# A minibinder on the strands and helix of a DUF473 protein

The binder covered a largely hydrophobic patch of strands, bordered by a more polar helix, on a DUF473 domain-containing protein from Methanocaldococcus. It was a 69-residue minibinder that met this surface with two helices and the loop between them. All structures and binding outcomes here were predicted from models of the interface, and none was measured.

Target sequence: MRVYGIFGIKESAINELIENHIKTFTIINAYNLETLKNLKEGDFIFITSTLKQDLRNGSEGVLCKVLEVSIIPQIITGFEEKEVIAGRLKVEMLGFAKCSITNSEYIEIRFRTF

Starting binder sequence: SLEEQRKEAKSLLVFYITNRKLAKSGKQTGQGARMNKKDVSEYIKSAEGHIAYLIKRIAELEKQIAAAQ

Here is the predicted structure of the unmutated complex.
Amino acid sequence: MRVYGIFGIKESAINELIENHIKTFTIINAYNLETLKNLKEGDFIFITSTLKQDLRNGSEGVLCKVLEVSIIPQIITGFEEKEVIAGRLKVEMLGFAKCSITNSEYIEIRFRTF
Amino acid sequence: SLEEQRKEAKSLLVFYITNRKLAKSGKQTGQGARMNKKDVSEYIKSAEGHIAYLIKRIAELEKQIAAAQ
């Protein structure tokens, strides 16, 4: 199964996904935002705390189903308004997976077999 | 295509069988080991439902592929 990946997600956010089985992520990293442009409801996606550059064959992550995805302008709060591009990615956790890297755009999900 | 849908459904079937087996055995590692006992039990039940559905869906897809030939 070939899927896109979302990388460098905080471990605490991954733990929330595991505990609640559903989570909405706010995506601000440019590489991950680029990935969101290729997603639609019903697509499968691999979510990991591993950074893209650190990804190896056998890296662990969570296989998810996309429930909602959008890219919107967003004002990041502070004492001064800033307008930035942010993505919203709502997913359902399907389970755990290890990956293999077959090309630069796709991650092949390797299911553990016995 | 029907062929792509069958391939995807077969991949998901293997995925859920593997995850259920690891969950039942207690041998999940990494992120899977972070699930508490209640969540593991609920996951096994959910995975069993998905497995049953996918077996039925694959059989249906195989009939549709054969009929399209």

In the starting design, the first lead, binder helix 1 laid F15 against target L63, L94, G95 and F111. Binder N19 and Y43 hydrogen-bonded to the target backbone, while R34 reached from the binder loop to target E11 and N15.

## The binder helices along the target strands

Binding was evaluated for N19L in helix 1, and the change was predicted to hurt. Binder N19 had hydrogen-bonded to the backbone of target F96, which a leucine side chain cannot do. The mutant could not be placed reliably on the target and was dropped.

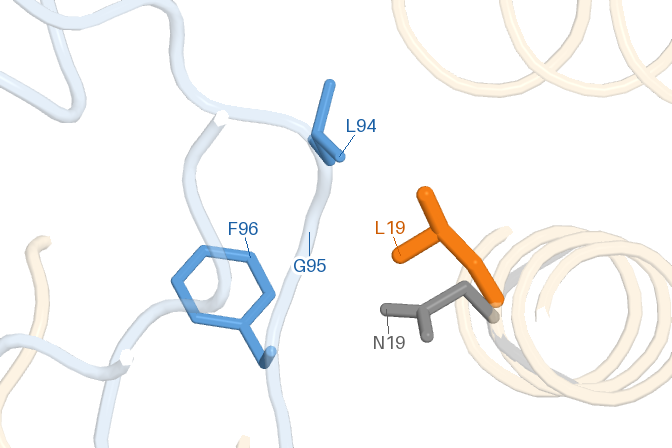
N19L overlaid on the earlier pose near target L94, G95 and F96, with the old side chain gray, the new one orange and target residues blue. Only one of the repeated predictions is pictured each time, with dashes for its possible hydrogen bonds; the text follows the consensus of the predictions, so the two can differ.

When N19M was introduced into the current lead, predicted binding weakened. Methionine is more flexible than leucine but also lacks asparagine's amide, and again no dependable pose emerged. Both results suggested that the backbone of target F96 needed a polar partner.

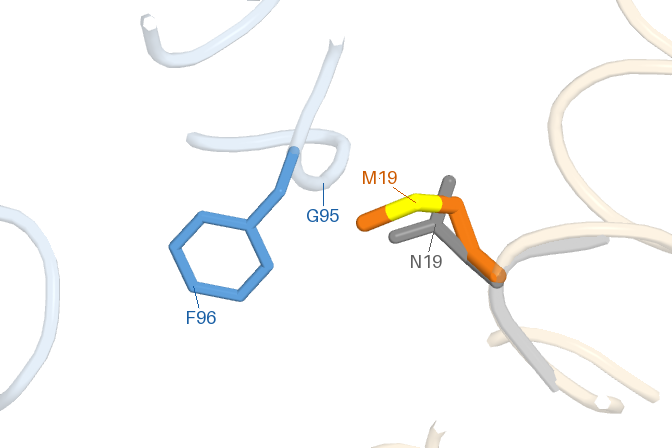
N19M overlaid on the earlier pose near target G95 and F96.

For D39Q with E42K in helix 2, the predicted effect was an increase in binding. Binder residue 39 only grazed target E19 before and after, and neither residue at 42 held a steady contact. Elsewhere the binder loop gained hydrogen bonds to target E60, while its R34 lost target E11 and N15. Removing negative charge near target E19 may have eased repulsion, though neither change was tested alone. This mutant became the current lead.

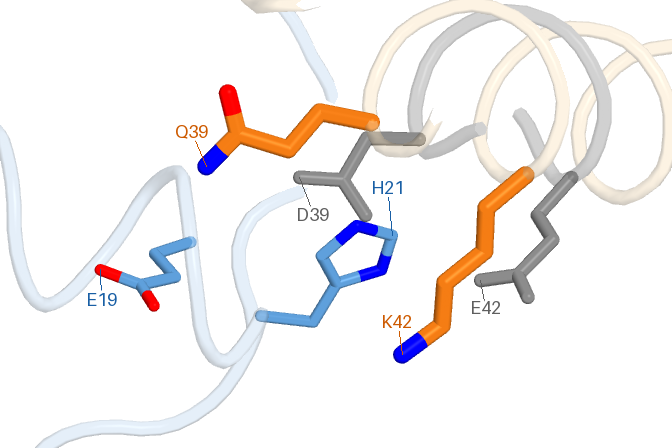
D39Q and E42K with target E19 and H21.

In the presence of F15Y and Q39F, modelled binding appeared greatly diminished, and no reliable pose was found. Tyrosine may have forced a hydroxyl into the hydrophobic site that binder F15 had occupied around target L63 and F111. Phenylalanine at 39 also seemed a poor neighbour for acidic target E19.

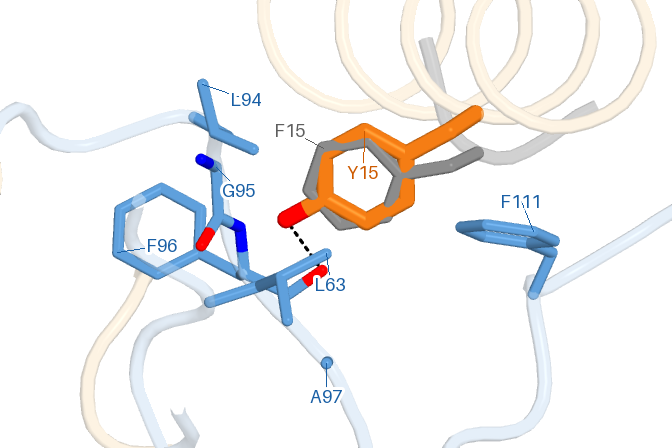
F15Y among target L63, L94, G95, F96, A97 and F111.

Evaluation of F15W with Y16F predicted that the pair hurt binding. Binder W15 kept the phenylalanine's contacts and added packing and a backbone hydrogen bond at target F96, while binder F16 settled against target L94. However, the pose shifted, parting binder N19 from target G95 and binder G30 from target E60. The larger ring may have displaced the binder.

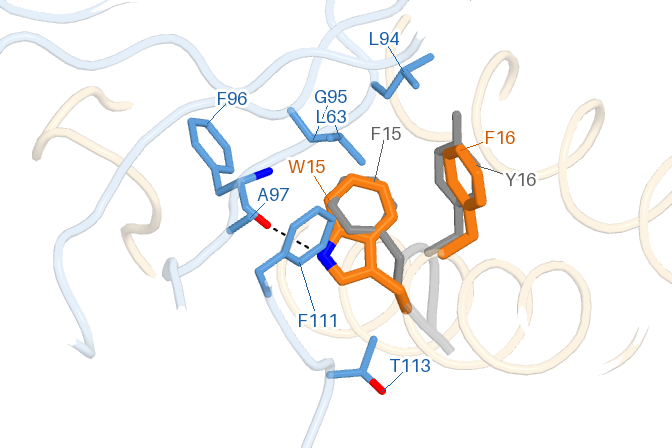
F15W and Y16F with target L63, L94, F96 and F111.

When Q39E and Y43F were introduced, predicted binding weakened sharply and the pose became uncertain. Binder Y43 had rested on target M93 and G95 and hydrogen-bonded to the backbone of L94. Phenylalanine lacked the hydroxyl for that bond, and glutamate returned negative charge near target E19, so either could have contributed.

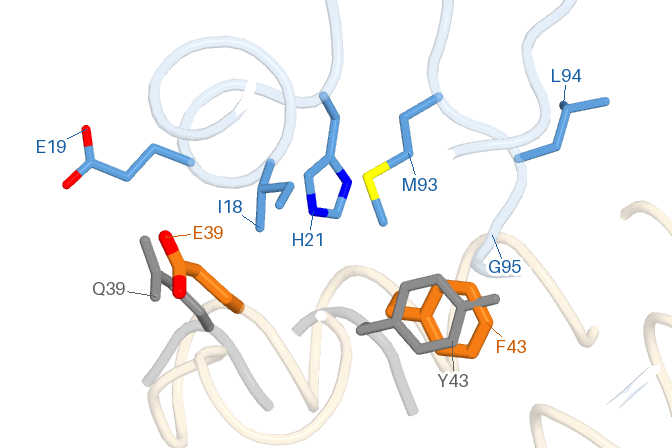
Y43F and Q39E with target E19, H21, M93, L94 and G95.

## The binder loop and its flanking helices

For Q31I in the loop, the predicted effect on binding was essentially nil. Binder Q31 had hydrogen-bonded to target T48, S49 and E60. Isoleucine held E60 through its backbone and packed against target G61 and F96, while binder R34 regained target E11 and N15. Gains and losses apparently balanced, and the current lead kept Q31.

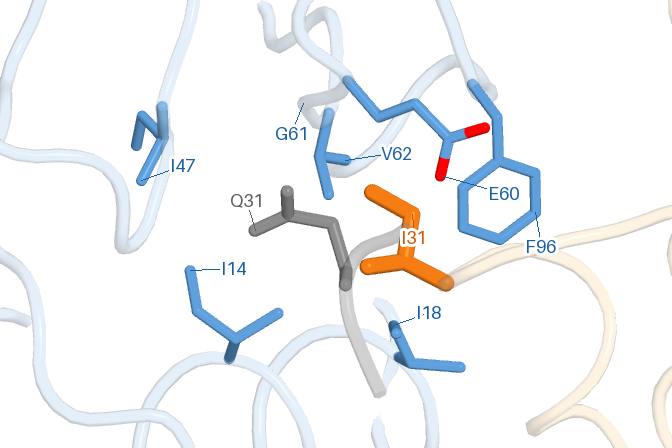
Q31I with target I14, I18, E60, G61 and F96.

With S11E and Y43F present, modelled binding appeared much diminished. Binder S11 had touched target F111, but the mutant had no trustworthy pose from which to read new contacts. The missing hydrogen bond from binder Y43 to target L94 was again a possible cause.

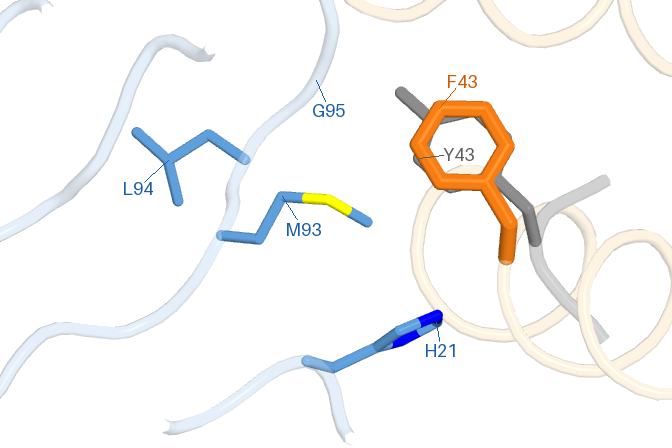
Y43F with target H21, M93, L94 and G95.

Binding was evaluated for F15V with G30I, which together were predicted to hurt it. Binder V15 still reached target L63 and F111 but no longer L94 or G95, whereas binder I30 preserved glycine's backbone bond to target E60. The contacts pointed to an underfilled hydrophobic site, without excluding a cost from stiffening the loop.

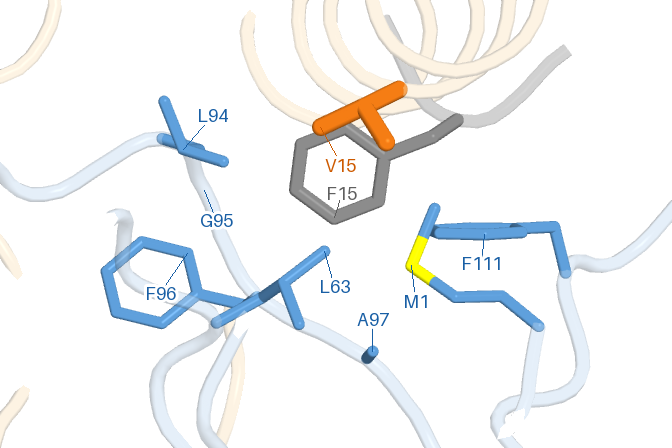
F15V with target L63, L94, G95 and F111.

When S11E and Q31L were introduced, predicted binding improved. Binder residue 11 left target F111 to lie against M1 and hydrogen-bond to its backbone. Binder L31 traded glutamine's side-chain hydrogen bonding for packing on target E60, G61 and F96, and binder R34 recovered its bonds to target E11 and N15. Q31I had produced similar loop contacts without a gain, so those alone did not explain the result. Both changes entered the current lead.

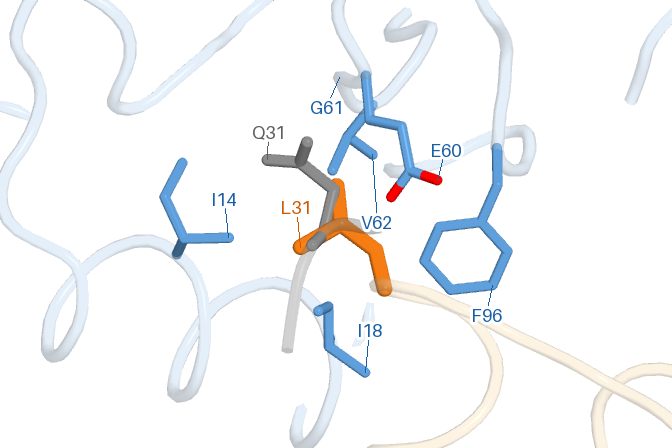
Q31L near target I18, E60, G61 and F96, with the old binder overlaid on the new pose.

For L31R, the prediction was a decrease in binding. Arginine gave up leucine's packing and only brushed target E11 and E60, while binder R34 lost its hold on the target helix. Despite the nearby acids, this site seemed to prefer a compact hydrophobic side chain.

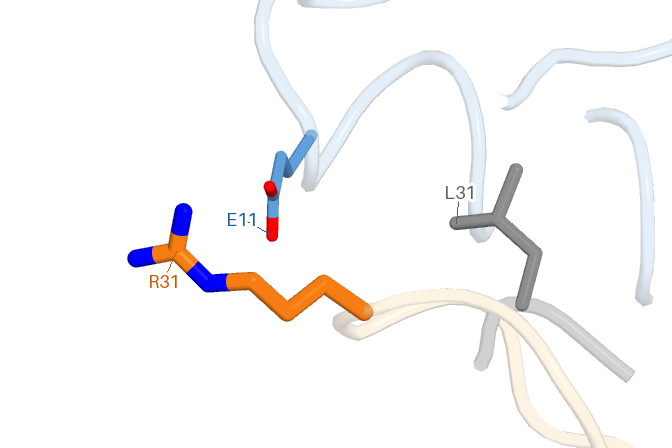
L31R near target E11, with the old binder overlaid on the new pose.

In the presence of N19H and R34K, computed binding appeared severely diminished, with no convincing pose. Histidine is bulkier than asparagine and may not have fitted against target G95 and F96. Lysine kept the charge but lacked arginine's branched head group, which had linked target E11 and N15. The two effects could not be separated.

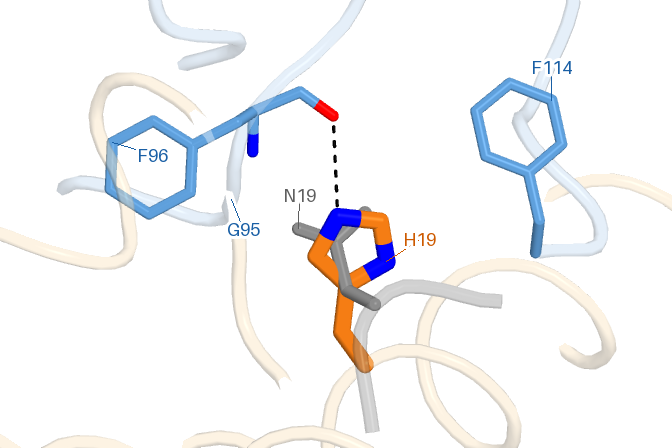
N19H with target G95, F96 and F114.

## The patch around target L94

Evaluation of V40Y with Y43F predicted a loss of binding. Binder residue 40 made no lasting target contact in either form. Binder F43 stayed on target G95 but lost both the packing and the backbone hydrogen bond at L94, which made the missing hydroxyl the likelier cause.

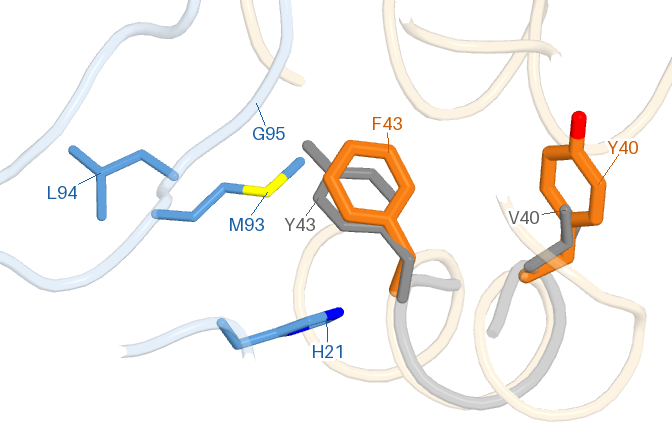
Y43F and V40Y with target H21, M93, L94 and G95.

When Y16L was introduced into helix 1, predicted binding improved greatly. Leucine lay against target L94 as tyrosine had, but binder F15 now also reached target F96 and A97, and binder Q39 packed against target E19. The smaller side chain may have let the helices seat more closely. This mutant became the current lead.

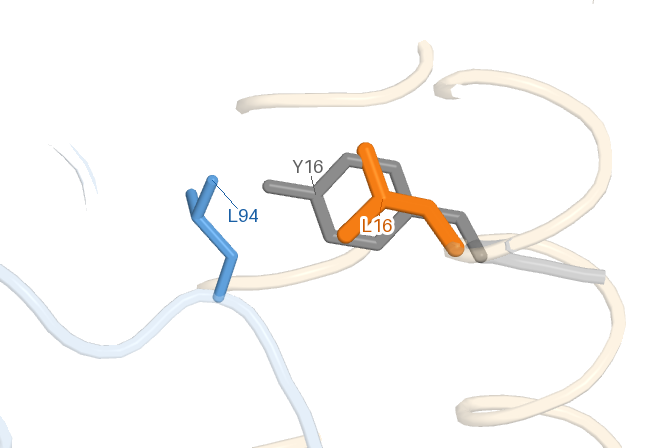
Y16L beside target L94.

## The target helix and the edges of the patch

For G32P with R34I, the predicted effect was a large decrease in binding. Isoleucine lost arginine's salt bridge to target E11 and hydrogen bond to N15, with nothing in exchange. Proline lost glycine's faint contact with target F96 and may also have restricted the loop's shape.

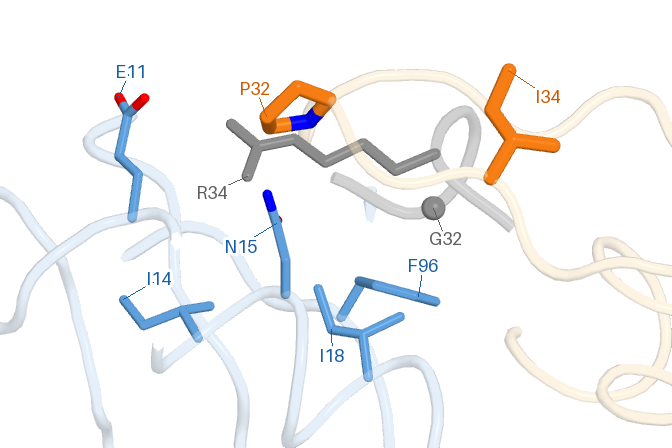
R34I and G32P with target E11, I14, N15, I18 and F96.

With L31R present, now alongside L16, modelled binding appeared diminished. Binder R31 kept contact with target I18 and F96, hydrogen-bonded to S49 and formed a salt bridge with target E11, but left E60 and G61. Binder R34 switched its salt bridge from target E11 to E19. The arginines may have competed for one acid, and the new polar contacts apparently did not repay the lost packing.

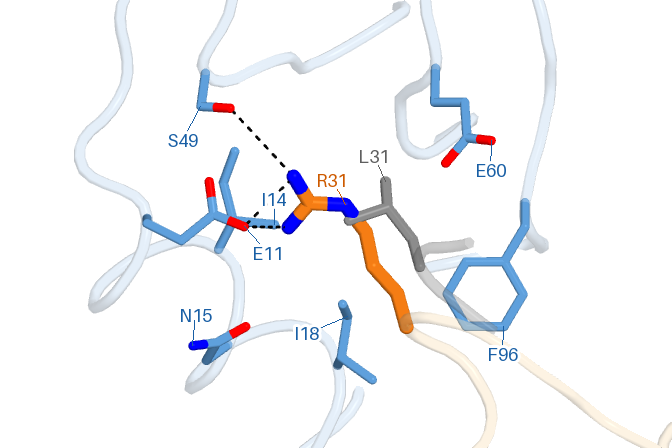
L31R with target E11, I18, S49, E60 and F96.

Binding was evaluated for F15V with L31R, and the pair was predicted to hurt it badly. Binder V15 touched only target F111 and T113, abandoning most of the ring's site, and binder R31 again paired with target E11 while leaving E60 and G61. The loss exceeded that of L31R alone, supporting a contribution from binder F15.

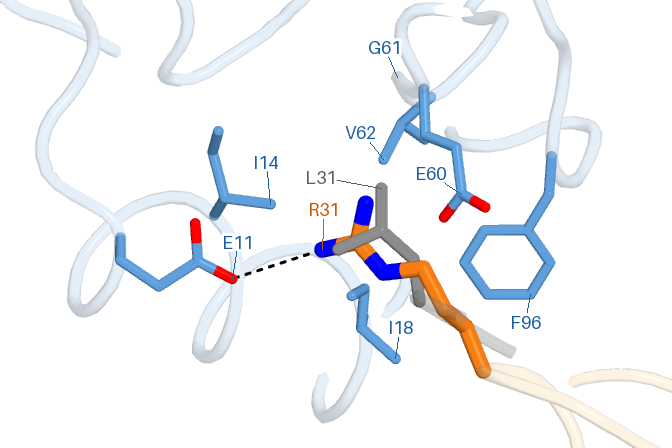
L31R with target E11, I18, E60, G61 and F96.

When E11L and N19K were introduced into the binder, predicted binding weakened. Binder L11 still touched target M1 but lost the hydrogen bond to its backbone. Binder K19 retained a bond to the backbone of target F96, while binder F15 slipped off target L94. Either the lost bond or lysine's length and charge could have been responsible.

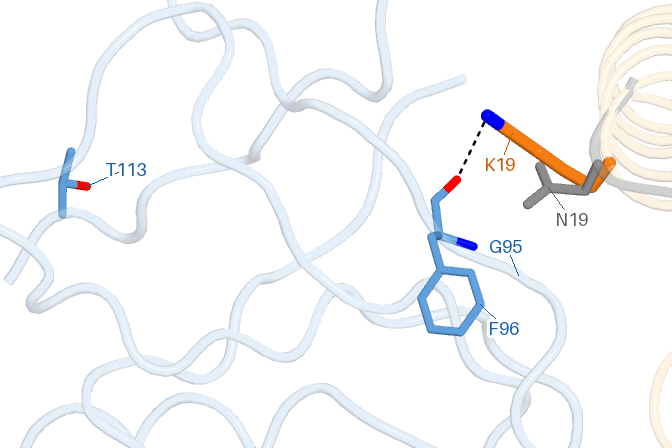
N19K with target G95, F96 and T113.

For T29E in the loop, the prediction showed no appreciable difference in binding. Threonine had skimmed target F114 and glutamate only skimmed target E60, suggesting a peripheral position. Binder E8 picked up a contact with target M1, but the change was not kept.

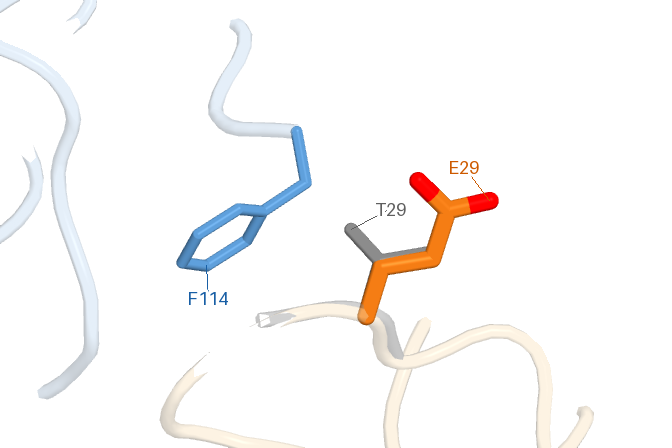
T29E near target F114.

## The whole interface

The best design was the Y16L mutant, which also carried S11E, Q31L, D39Q and E42K. Its interface was modelled with confidence, and its predicted binding was far better than that of the start.

Final binder sequence: SLEEQRKEAKELLVFLITNRKLAKSGKQTGLGARMNKKQVSKYIKSAEGHIAYLIKRIAELEKQIAAAQ

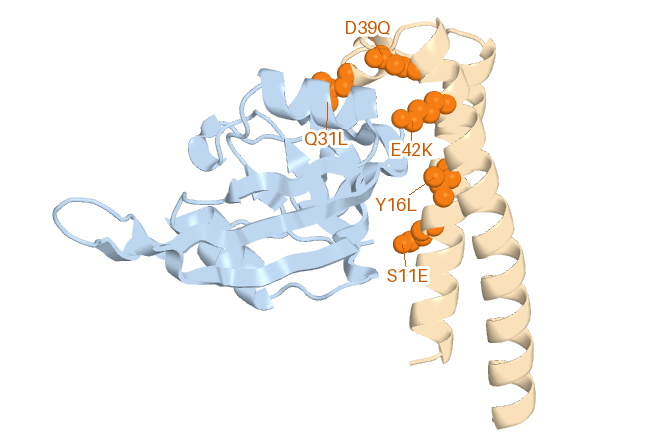
The final complex, with the target pale blue, the binder pale orange and side chains that differ from the start as orange spheres.

The predictions favored a closely fitted hydrophobic centre: binder F15 on the patch around target L63 and F111, leucine rather than tyrosine at binder 16 against target L94, and binder L31 between target I18 and F96. Around it they favored precise polar partners, with binder N19, Y43 and E11 bonding to the backbones of target F96, L94 and M1, respectively, and binder R34 holding target E11 and N15. Near target E19, glutamine and lysine at binder 39 and 42 were together preferred to two acids.

The predictions argued against hydrophobic replacements at binder 19 and arginine at 31. They also disfavored mutants that resized F15, removed the hydroxyl of Y43 or replaced R34, although those changes were always made alongside another.